# Changing a nanobody against Pseudomonas CdiI

The target is CdiI from Pseudomonas, possibly a single domain of it.

Target sequence: MMAAFSLSWVFGVGAQAKGGRNRFPSWDDVLSCLELIREGKGSVTLELASKTAVGPQSLQVQSEGGKYVVSLGEDDGVDYIVRSYRNLKLQGIPFEVLGDVWDGVLICDDFSILKNIFEEFFLTGDVSKELLN

Starting nanobody: QVQLQESGGGLVQPGGSLRLSCAASGRIPSNYDMSWFRQAPGKEREFVATAHRRLGSTFYADSVQGRFTVSRDNAKNTVYLQMNSLKPEDTAVYYCAITPIGMLSGSGAYWGQGTQVTVSS

Structure prediction before any mutation:
Amino acid sequence: MMAAFSLSWVFGVGAQAKGGRNRFPSWDDVLSCLELIREGKGSVTLELASKTAVGPQSLQVQSEGGKYVVSLGEDDGVDYIVRSYRNLKLQGIPFEVLGDVWDGVLICDDFSILKNIFEEFFLTGDVSKELLN
Amino acid sequence: QVQLQESGGGLVQPGGSLRLSCAASGRIPSNYDMSWFRQAPGKEREFVATAHRRLGSTFYADSVQGRFTVSRDNAKNTVYLQMNSLKPEDTAVYYCAITPIGMLSGSGAYWGQGTQVTVSS
Repeated sequence: MMAAFSLSWVFGVGAQAKGGRNRFPSWDDVLSCLELIREGKGSVTLELASKTAVGPQSLQVQSEGGKYVVSLGEDDGVDYIVRSYRNLKLQGIPFEVLGDVWDGVLICDDFSILKNIFEEFFLTGDVSKELLN
Repeated sequence: QVQLQESGGGLVQPGGSLRLSCAASGRIPSNYDMSWFRQAPGKEREFVATAHRRLGSTFYADSVQGRFTVSRDNAKNTVYLQMNSLKPEDTAVYYCAITPIGMLSGSGAYWGQGTQVTVSS
């Protein structure tokens, strides 16, 4: 592993929400957080521990009821952009996730895909543009 | 700071048409959309339509599907809302908003000043 990450999470919402941070997490640490939000409400974020001038910086999932909004923040040398999962089968159907409503085109509904995205980012520092674009 | 200015509102009879415009001054970040919302008297602001900038698709509220068309002119940094077959229940202040791509809620949106649309005989 060449990249070092900081892991952060928020489980639940409102006054019952609990959050935390883990610097230099193992993959098992990341996976444990993903499993805790698999069916519930919460968010999990991986950030590069040290800044880079260009490239992916932060991967986040927002989760509610098995629906995931997955975002990769990237500095492209000109702007800070967000790459997202694209789900054409859900396009045009609205989904509420953590108090915001999203076009279903932004919704991942497959936990295995979510795990693969996070694992690729953890291992390589990026995610294929076929998965997040 | 981006500023939004809506225009094209007015009074129209039921069944009529109007075209709204929203011009943005300044740069809109590439991961954001310009979207349309509206607020009728005594009601909460509600989503109307968006043309997803990077996704190549549109999204419409059920109440306007088939009657309203959203479009974008990137050269003019302007988004349009063509409203056909207008009904009295379309009466509202229409707002242009800058929202994250794919988001249909107004959480964290940057709002224009609004333009009044009144559909009345």

The site centres on a target strand, D100 to D103, where two acidic residues flank hydrophobic V101 and W102. The nanobody's CDR3 loop pairs with this strand, while CDR1 and CDR2 add contacts around it. Numbering is sequential along each chain and follows no antibody scheme.

All structures and shifts in binding here are computed, not measured. Each candidate changes the best nanobody so far, called the reference, and its changes carry forward only if it becomes the new reference.

## P29A/F59L

P29 has no steady contact, while F59 rests on target G92, I93, P94 and D103. What does P29A/F59L do?

Prediction: Computed binding goes down sharply, and no reliable pose emerges. Leucine may cover this patch less well than a flat ring, or losing proline may loosen CDR1.

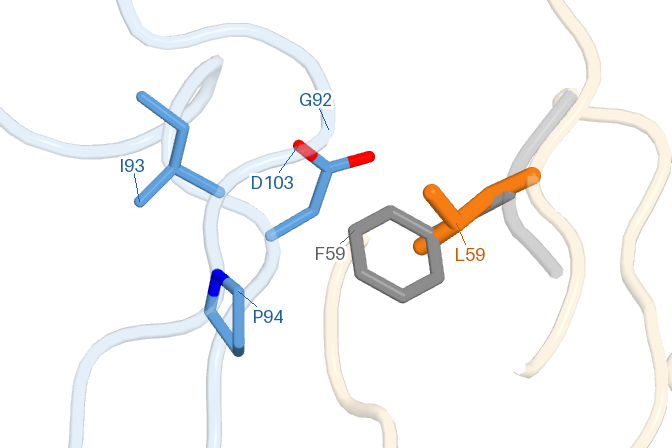
F59L beside target G92, I93, P94 and D103, with the old side chain gray, the new one orange and target residues blue. Each close-up shows one of several predicted models, with close polar atoms joined by dashes; the text follows the consensus of the predictions, so the two can differ.

## H52Y/I101T

H52 lies against target D103 and hydrogen-bonds to it, and I101 grazes target W102 and L106. How does H52Y/I101T fare?

Prediction: It is a better predicted binder and becomes the reference. Both positions keep their contacts. L55 gains packing on target V105, while F59 leaves target I93 and S105 loses a backbone bond to target V101. Tyrosine may seat CDR2 better, though either change could be responsible.

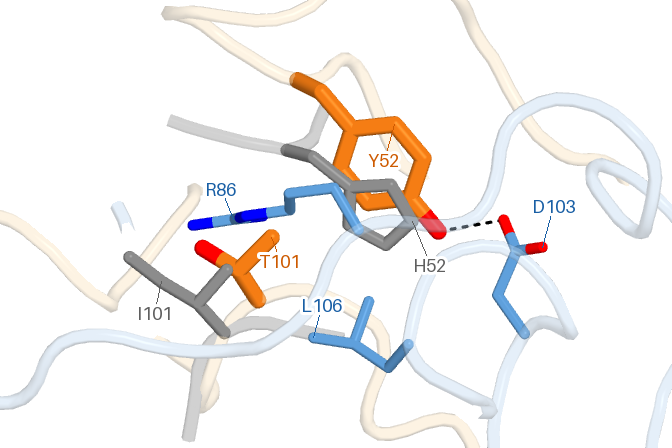
H52Y/I101T with target R86, D103 and L106.

## S30G/Y52N

What follows from S30G/Y52N, where S30 brushes target I81 and Y52 hydrogen-bonds to target D103?

Prediction: The candidate is predicted to bind far more weakly and cannot be placed with confidence. Asparagine may be too short to replace tyrosine, and glycine may make CDR1 floppier.

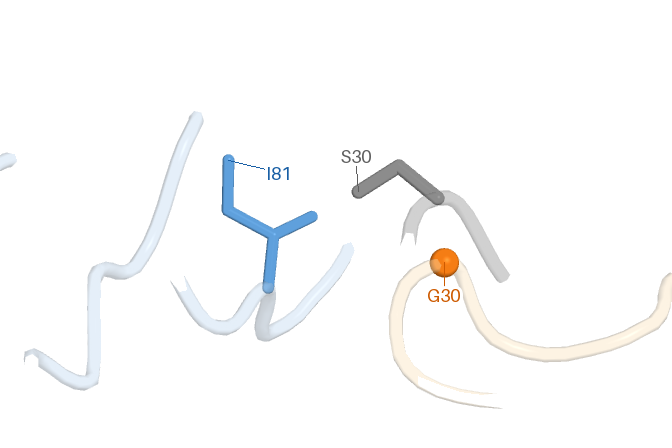
S30G near target I81.

## R27H/Y52R

R27 forms a salt bridge with target D79, and Y52 leans on target D103. What about R27H/Y52R?

Prediction: This is a much poorer predicted binder, with an uncertain pose. Mostly neutral histidine probably weakens the bridge, and arginine's charge may not make up for tyrosine's shape.

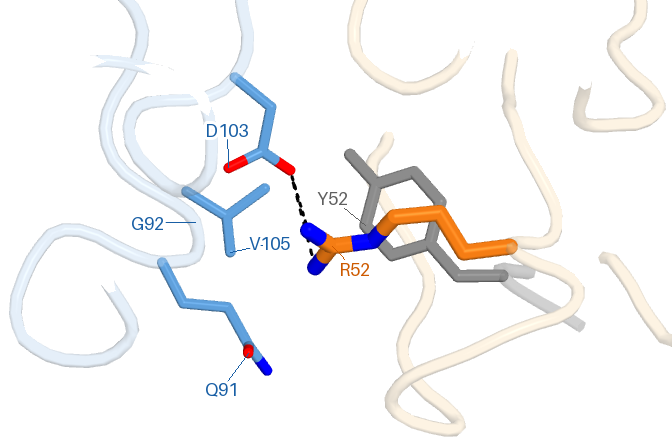
Y52R among target Q91, G92, D103 and V105.

## L55I/L104F

L55 touches target V105, while L104 pairs backbones with target V101 and contacts both it and W102. How does L55I/L104F compare?

Prediction: Computed binding goes down steeply, leaving no dependable pose. Both positions stay hydrophobic, which suggests that shape matters at one or both.

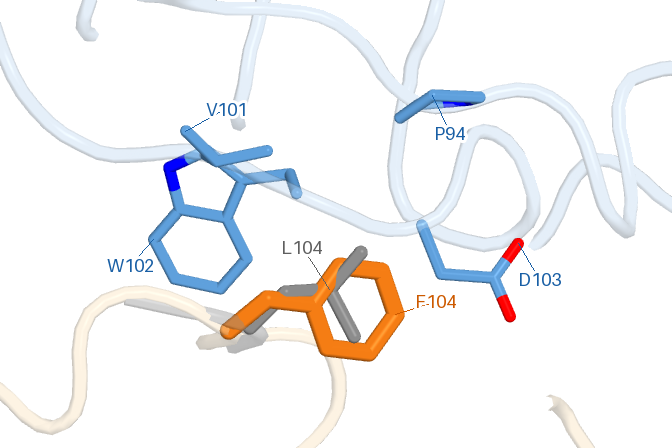
L104F, overlaid on the reference pose, with target P94, V101, W102 and D103.

## T101W/G102V

T101 skims target W102 and L106, and G102 shares a backbone hydrogen bond with target D103. What comes of T101W/G102V?

Prediction: The pair is predicted to diminish binding greatly. No convincing complex forms, perhaps because added bulk holds the two backbones apart.

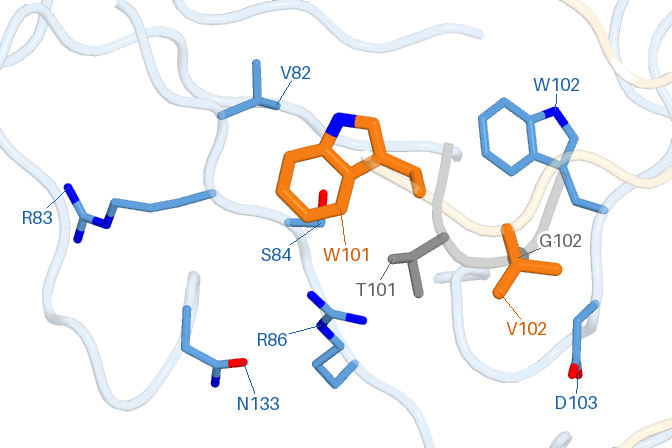
T101W/G102V, overlaid on the reference pose, near target V82, R86, W102 and D103.

## M103K/S107T

M103 lies on target D100 and W102, and S107 hydrogen-bonds to that same aspartate. What does M103K/S107T do?

Prediction: Computed binding goes up, making this the reference. K103 keeps the packing and adds a salt bridge to target D100. T107 keeps the hydrogen bond, while S105 stops packing against target V101. Lysine plausibly suits this spot by offering a carbon chain to the tryptophan and a charge to the aspartate, though threonine may also help.

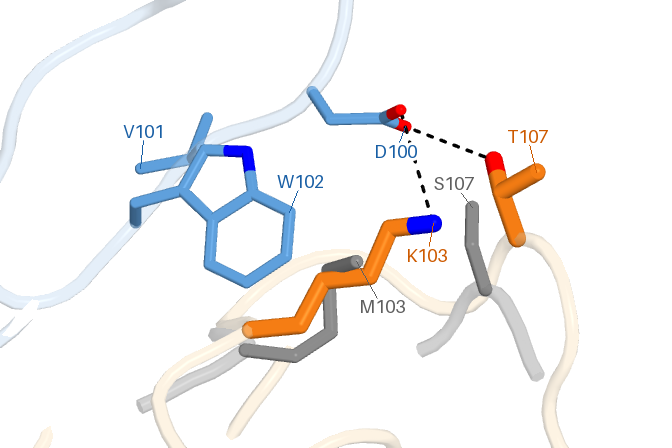
M103K/S107T with target D100, V101 and W102.

## Y52N/G102F

Y52 and the backbone of G102 both hydrogen-bond to target D103. How does Y52N/G102F fare?

Prediction: It is predicted to bind far worse, without a trustworthy pose. Shrinking one side chain and enlarging the other may disturb both holds on this aspartate.

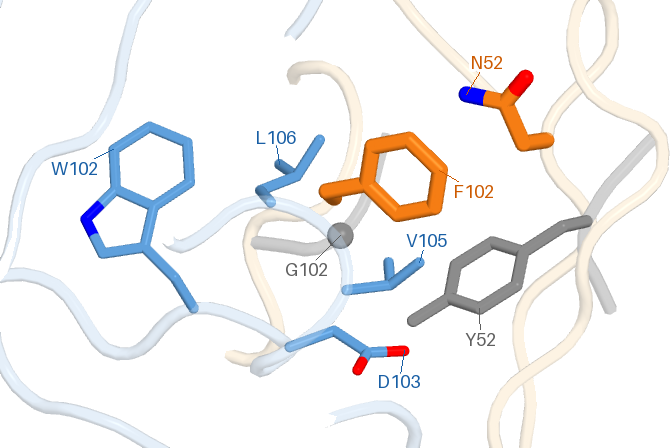
Y52N/G102F beside target W102, D103, V105 and L106.

## N31D/S105F

N31 sits against target V82, and S105 hydrogen-bonds to target D100 and the V101 backbone. What happens with N31D/S105F?

Prediction: A far poorer predicted binder results, and its placement is unclear. Phenylalanine lacks serine's hydroxyl, and aspartate may be unwelcome at an acidic site.

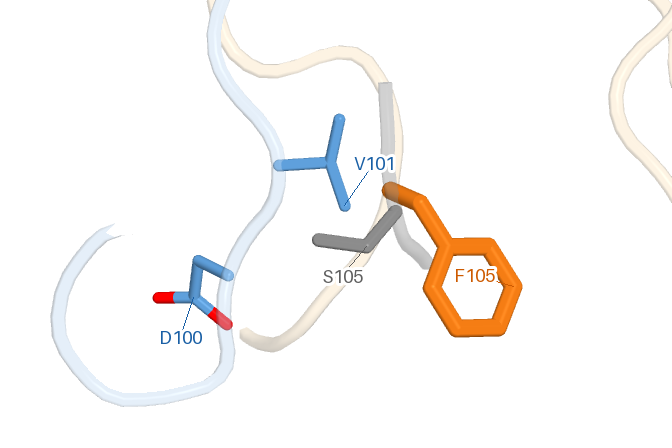
S105F with target D100 and V101.

## Y52P/L55V

Y52 engages target D103, while L55 now rests on target R86 and V105. What is the effect of Y52P/L55V?

Prediction: Computed binding goes down a long way. V55 keeps both contacts, but P52 has no steady partner and L104 slips off target D103. New bonds from S57 to target G92 and D103 do not compensate. Losing tyrosine looks the likelier cause.

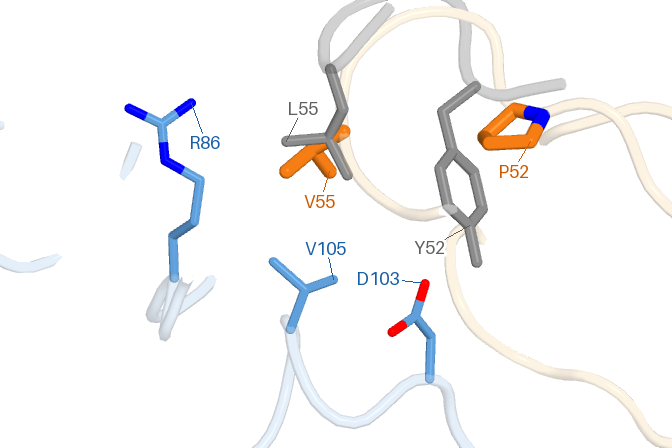
Y52P/L55V near target R86, D103 and V105.

## G102P/T107D

G102 bonds to the backbone of target D103, and T107 to target D100. How does G102P/T107D compare?

Prediction: It is predicted to bind much more weakly, and no pose is reliable. Proline, rigid and lacking an amide hydrogen, may spoil strand pairing, while aspartate may repel target D100.

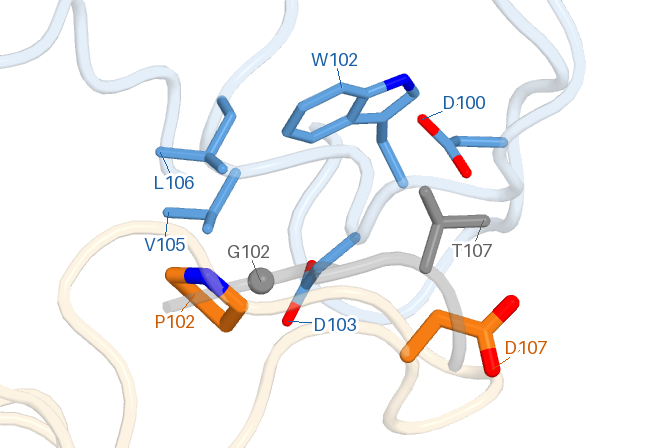
G102P/T107D with target D100, W102, D103, V105 and L106.

## R27L/T107D

What does R27L/T107D do, given that R27 bridges to target D79 and T107 hydrogen-bonds to target D100?

Prediction: The pair is predicted to diminish binding. L27 makes no lasting contact, and D107 puts a negative charge near target D100. Both probably worsen the match to this acidic surface.

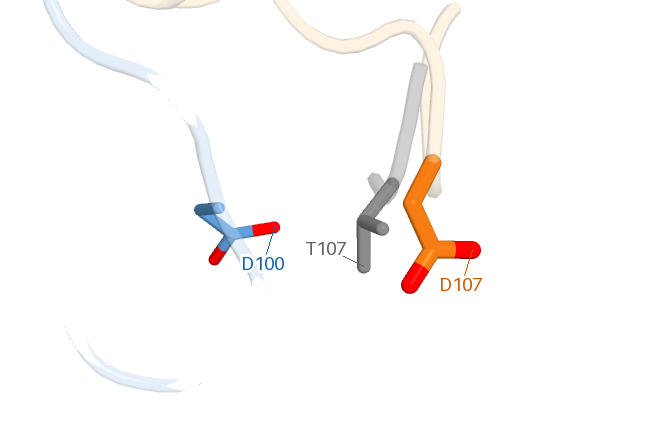
T107D beside target D100.

## L55F/L104V

L55 touches target R86 and V105, and L104 spans target V101, W102 and D103. What follows from L55F/L104V?

Prediction: The candidate is predicted to bind much worse. F55 additionally reaches target L106 and Y52 meets target V105. V104 keeps its backbone bond but packs only against target V101, so its shorter reach may outweigh those gains.

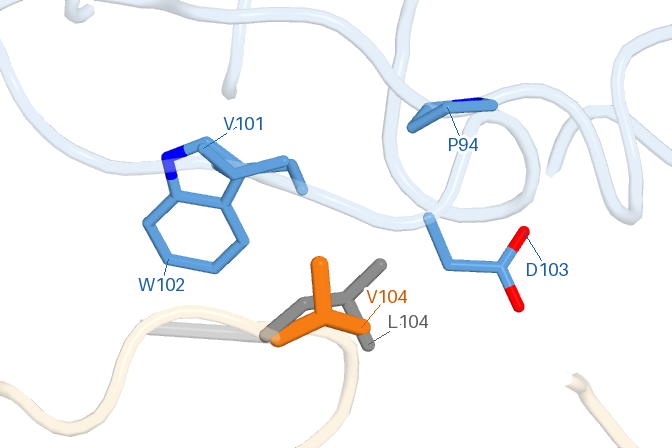
L104V with target P94, V101, W102 and D103.

## R54F/T107S

R54 sits near the like charge of target R86, and T107 hydrogen-bonds to target D100. What about R54F/T107S?

Prediction: Computed binding goes down. F54 settles against target R86, L55 loses its contact there, and S107 keeps the hydrogen bond. These contacts do not clearly explain the decline.

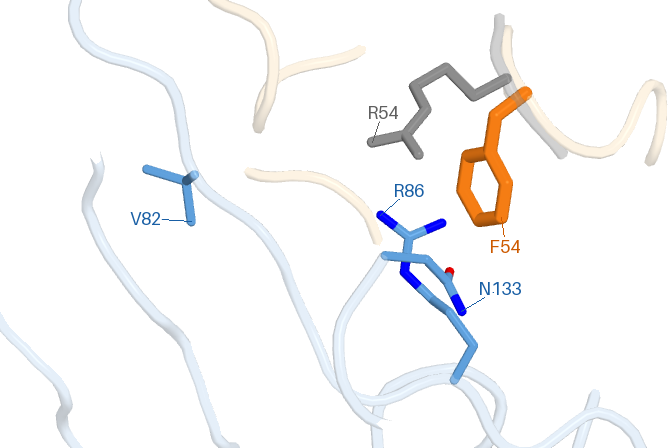
R54F near target V82, R86 and N133.

## N31W/K103W

N31 contacts target V82, while K103 lies on target W102 and bridges to target D100. How does N31W/K103W fare?

Prediction: It is a much poorer predicted binder. The pose shifts, with W31 meeting target R86 and N133, and W103 meeting target W102 and L106. The salt bridge is gone, and the large rings may push the loops out of position.

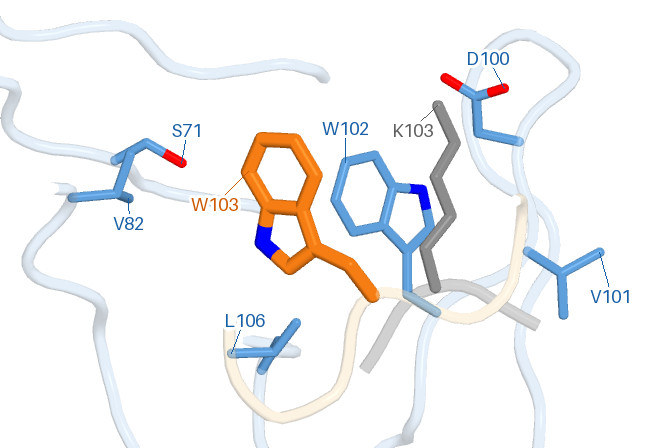
K103W among target V82, D100, W102 and L106.

## N31S/T99L

N31 rests on target V82, and T99 has no steady contact. What comes of N31S/T99L?

Prediction: This candidate is predicted to bind more tightly and becomes the reference. S31 still touches target V82, L99 has no steady partner, and S105 regains packing on target V101. The contacts explain little, so the gain may come through loop shape.

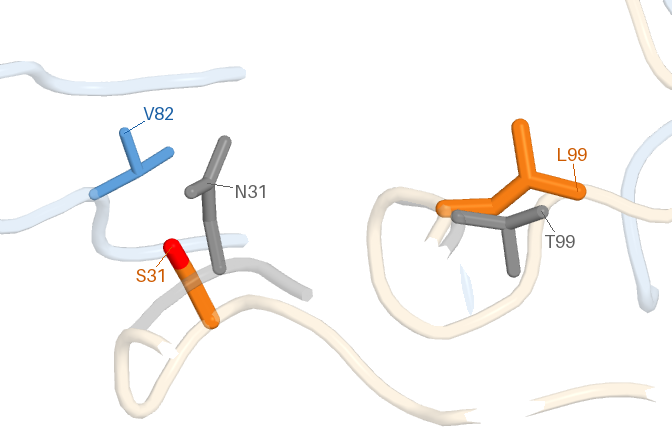
N31S/T99L with target V82.

## F59T/S105L

F59 covers target G92, P94 and D103, and S105 hydrogen-bonds to target D100 and V101. What happens with F59T/S105L?

Prediction: Computed binding goes down greatly. T59 hydrogen-bonds to target Q91 and D103 but leaves G92 and P94. L105 holds target V101 but loses D100. New hydrogen bonds here and elsewhere apparently cannot replace the ring and the hydroxyl.

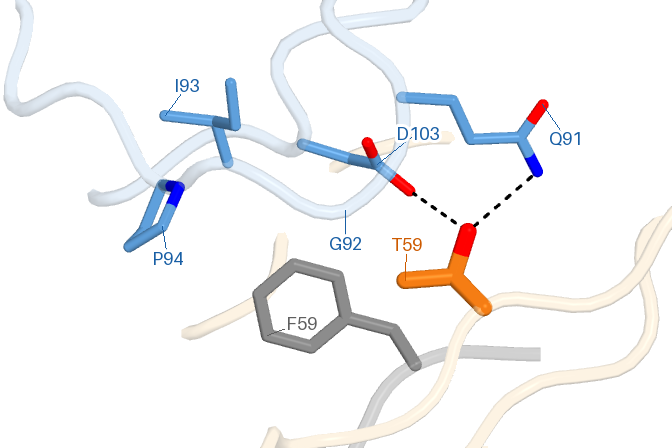
F59T beside target Q91, G92, I93, P94 and D103.

## R54Q/S105H

R54, close to target R86, now bonds to the backbone of target N133, while S105 bonds to target D100 and V101. How does R54Q/S105H compare?

Prediction: It is predicted to bind worse. Q54 only grazes target R86, and H105 touches target D100 and V101 without hydrogen bonds. The lost bonds may cost more than easing the repulsion saves.

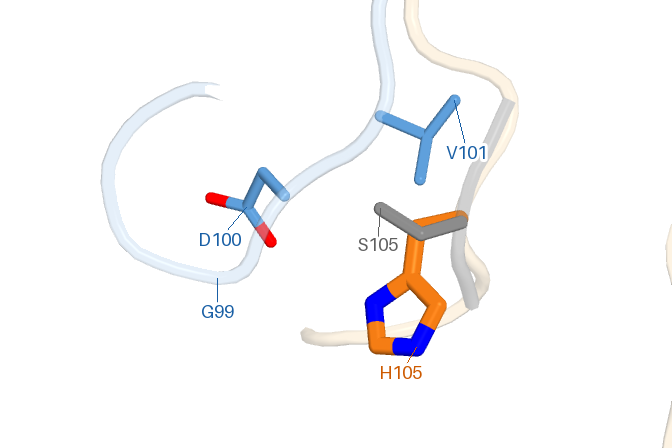
S105H with target G99, D100 and V101.

## What does this target want from a binder?

The best design carries N31S/H52Y/T99L/I101T/M103K/S107T and is a far better predicted binder than the start, with a confidently modelled interface.

Final nanobody: QVQLQESGGGLVQPGGSLRLSCAASGRIPSSYDMSWFRQAPGKEREFVATAYRRLGSTFYADSVQGRFTVSRDNAKNTVYLQMNSLKPEDTAVYYCAILPTGKLSGTGAYWGQGTQVTVSS

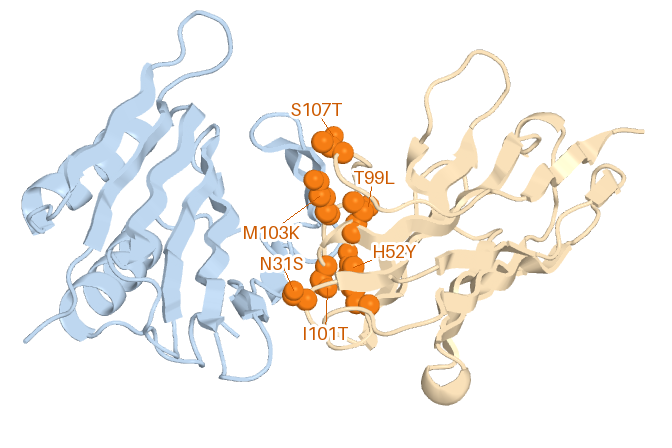
The final complex, with the target pale blue, the binder pale orange and side chains that differ from the start as orange spheres.

Because the changes come in pairs, preferences at single positions are inferences. The predictions favor a CDR3 that fits closely along the target strand. Binder G102 and L104 supply backbone hydrogen bonds, with leucine covering target V101 to D103. K103 offers a positive charge to target D100, and S105 a small hydroxyl. Threonine seems to suit position 107, although its bond to target D100 is not among the final contacts.

Around this core, the predictions favor aromatic Y52 and F59 against target D103, L55 on target R86 and V105, small S31 on target V82, and positive R27 opposite target D79. R54 stays despite a nearby like charge and bonds to target N133.

They disfavor bulk or proline at binder position 102, resizing L104, large side chains at 105, losing the rings at 52 and 59, and a negative charge beside target D100.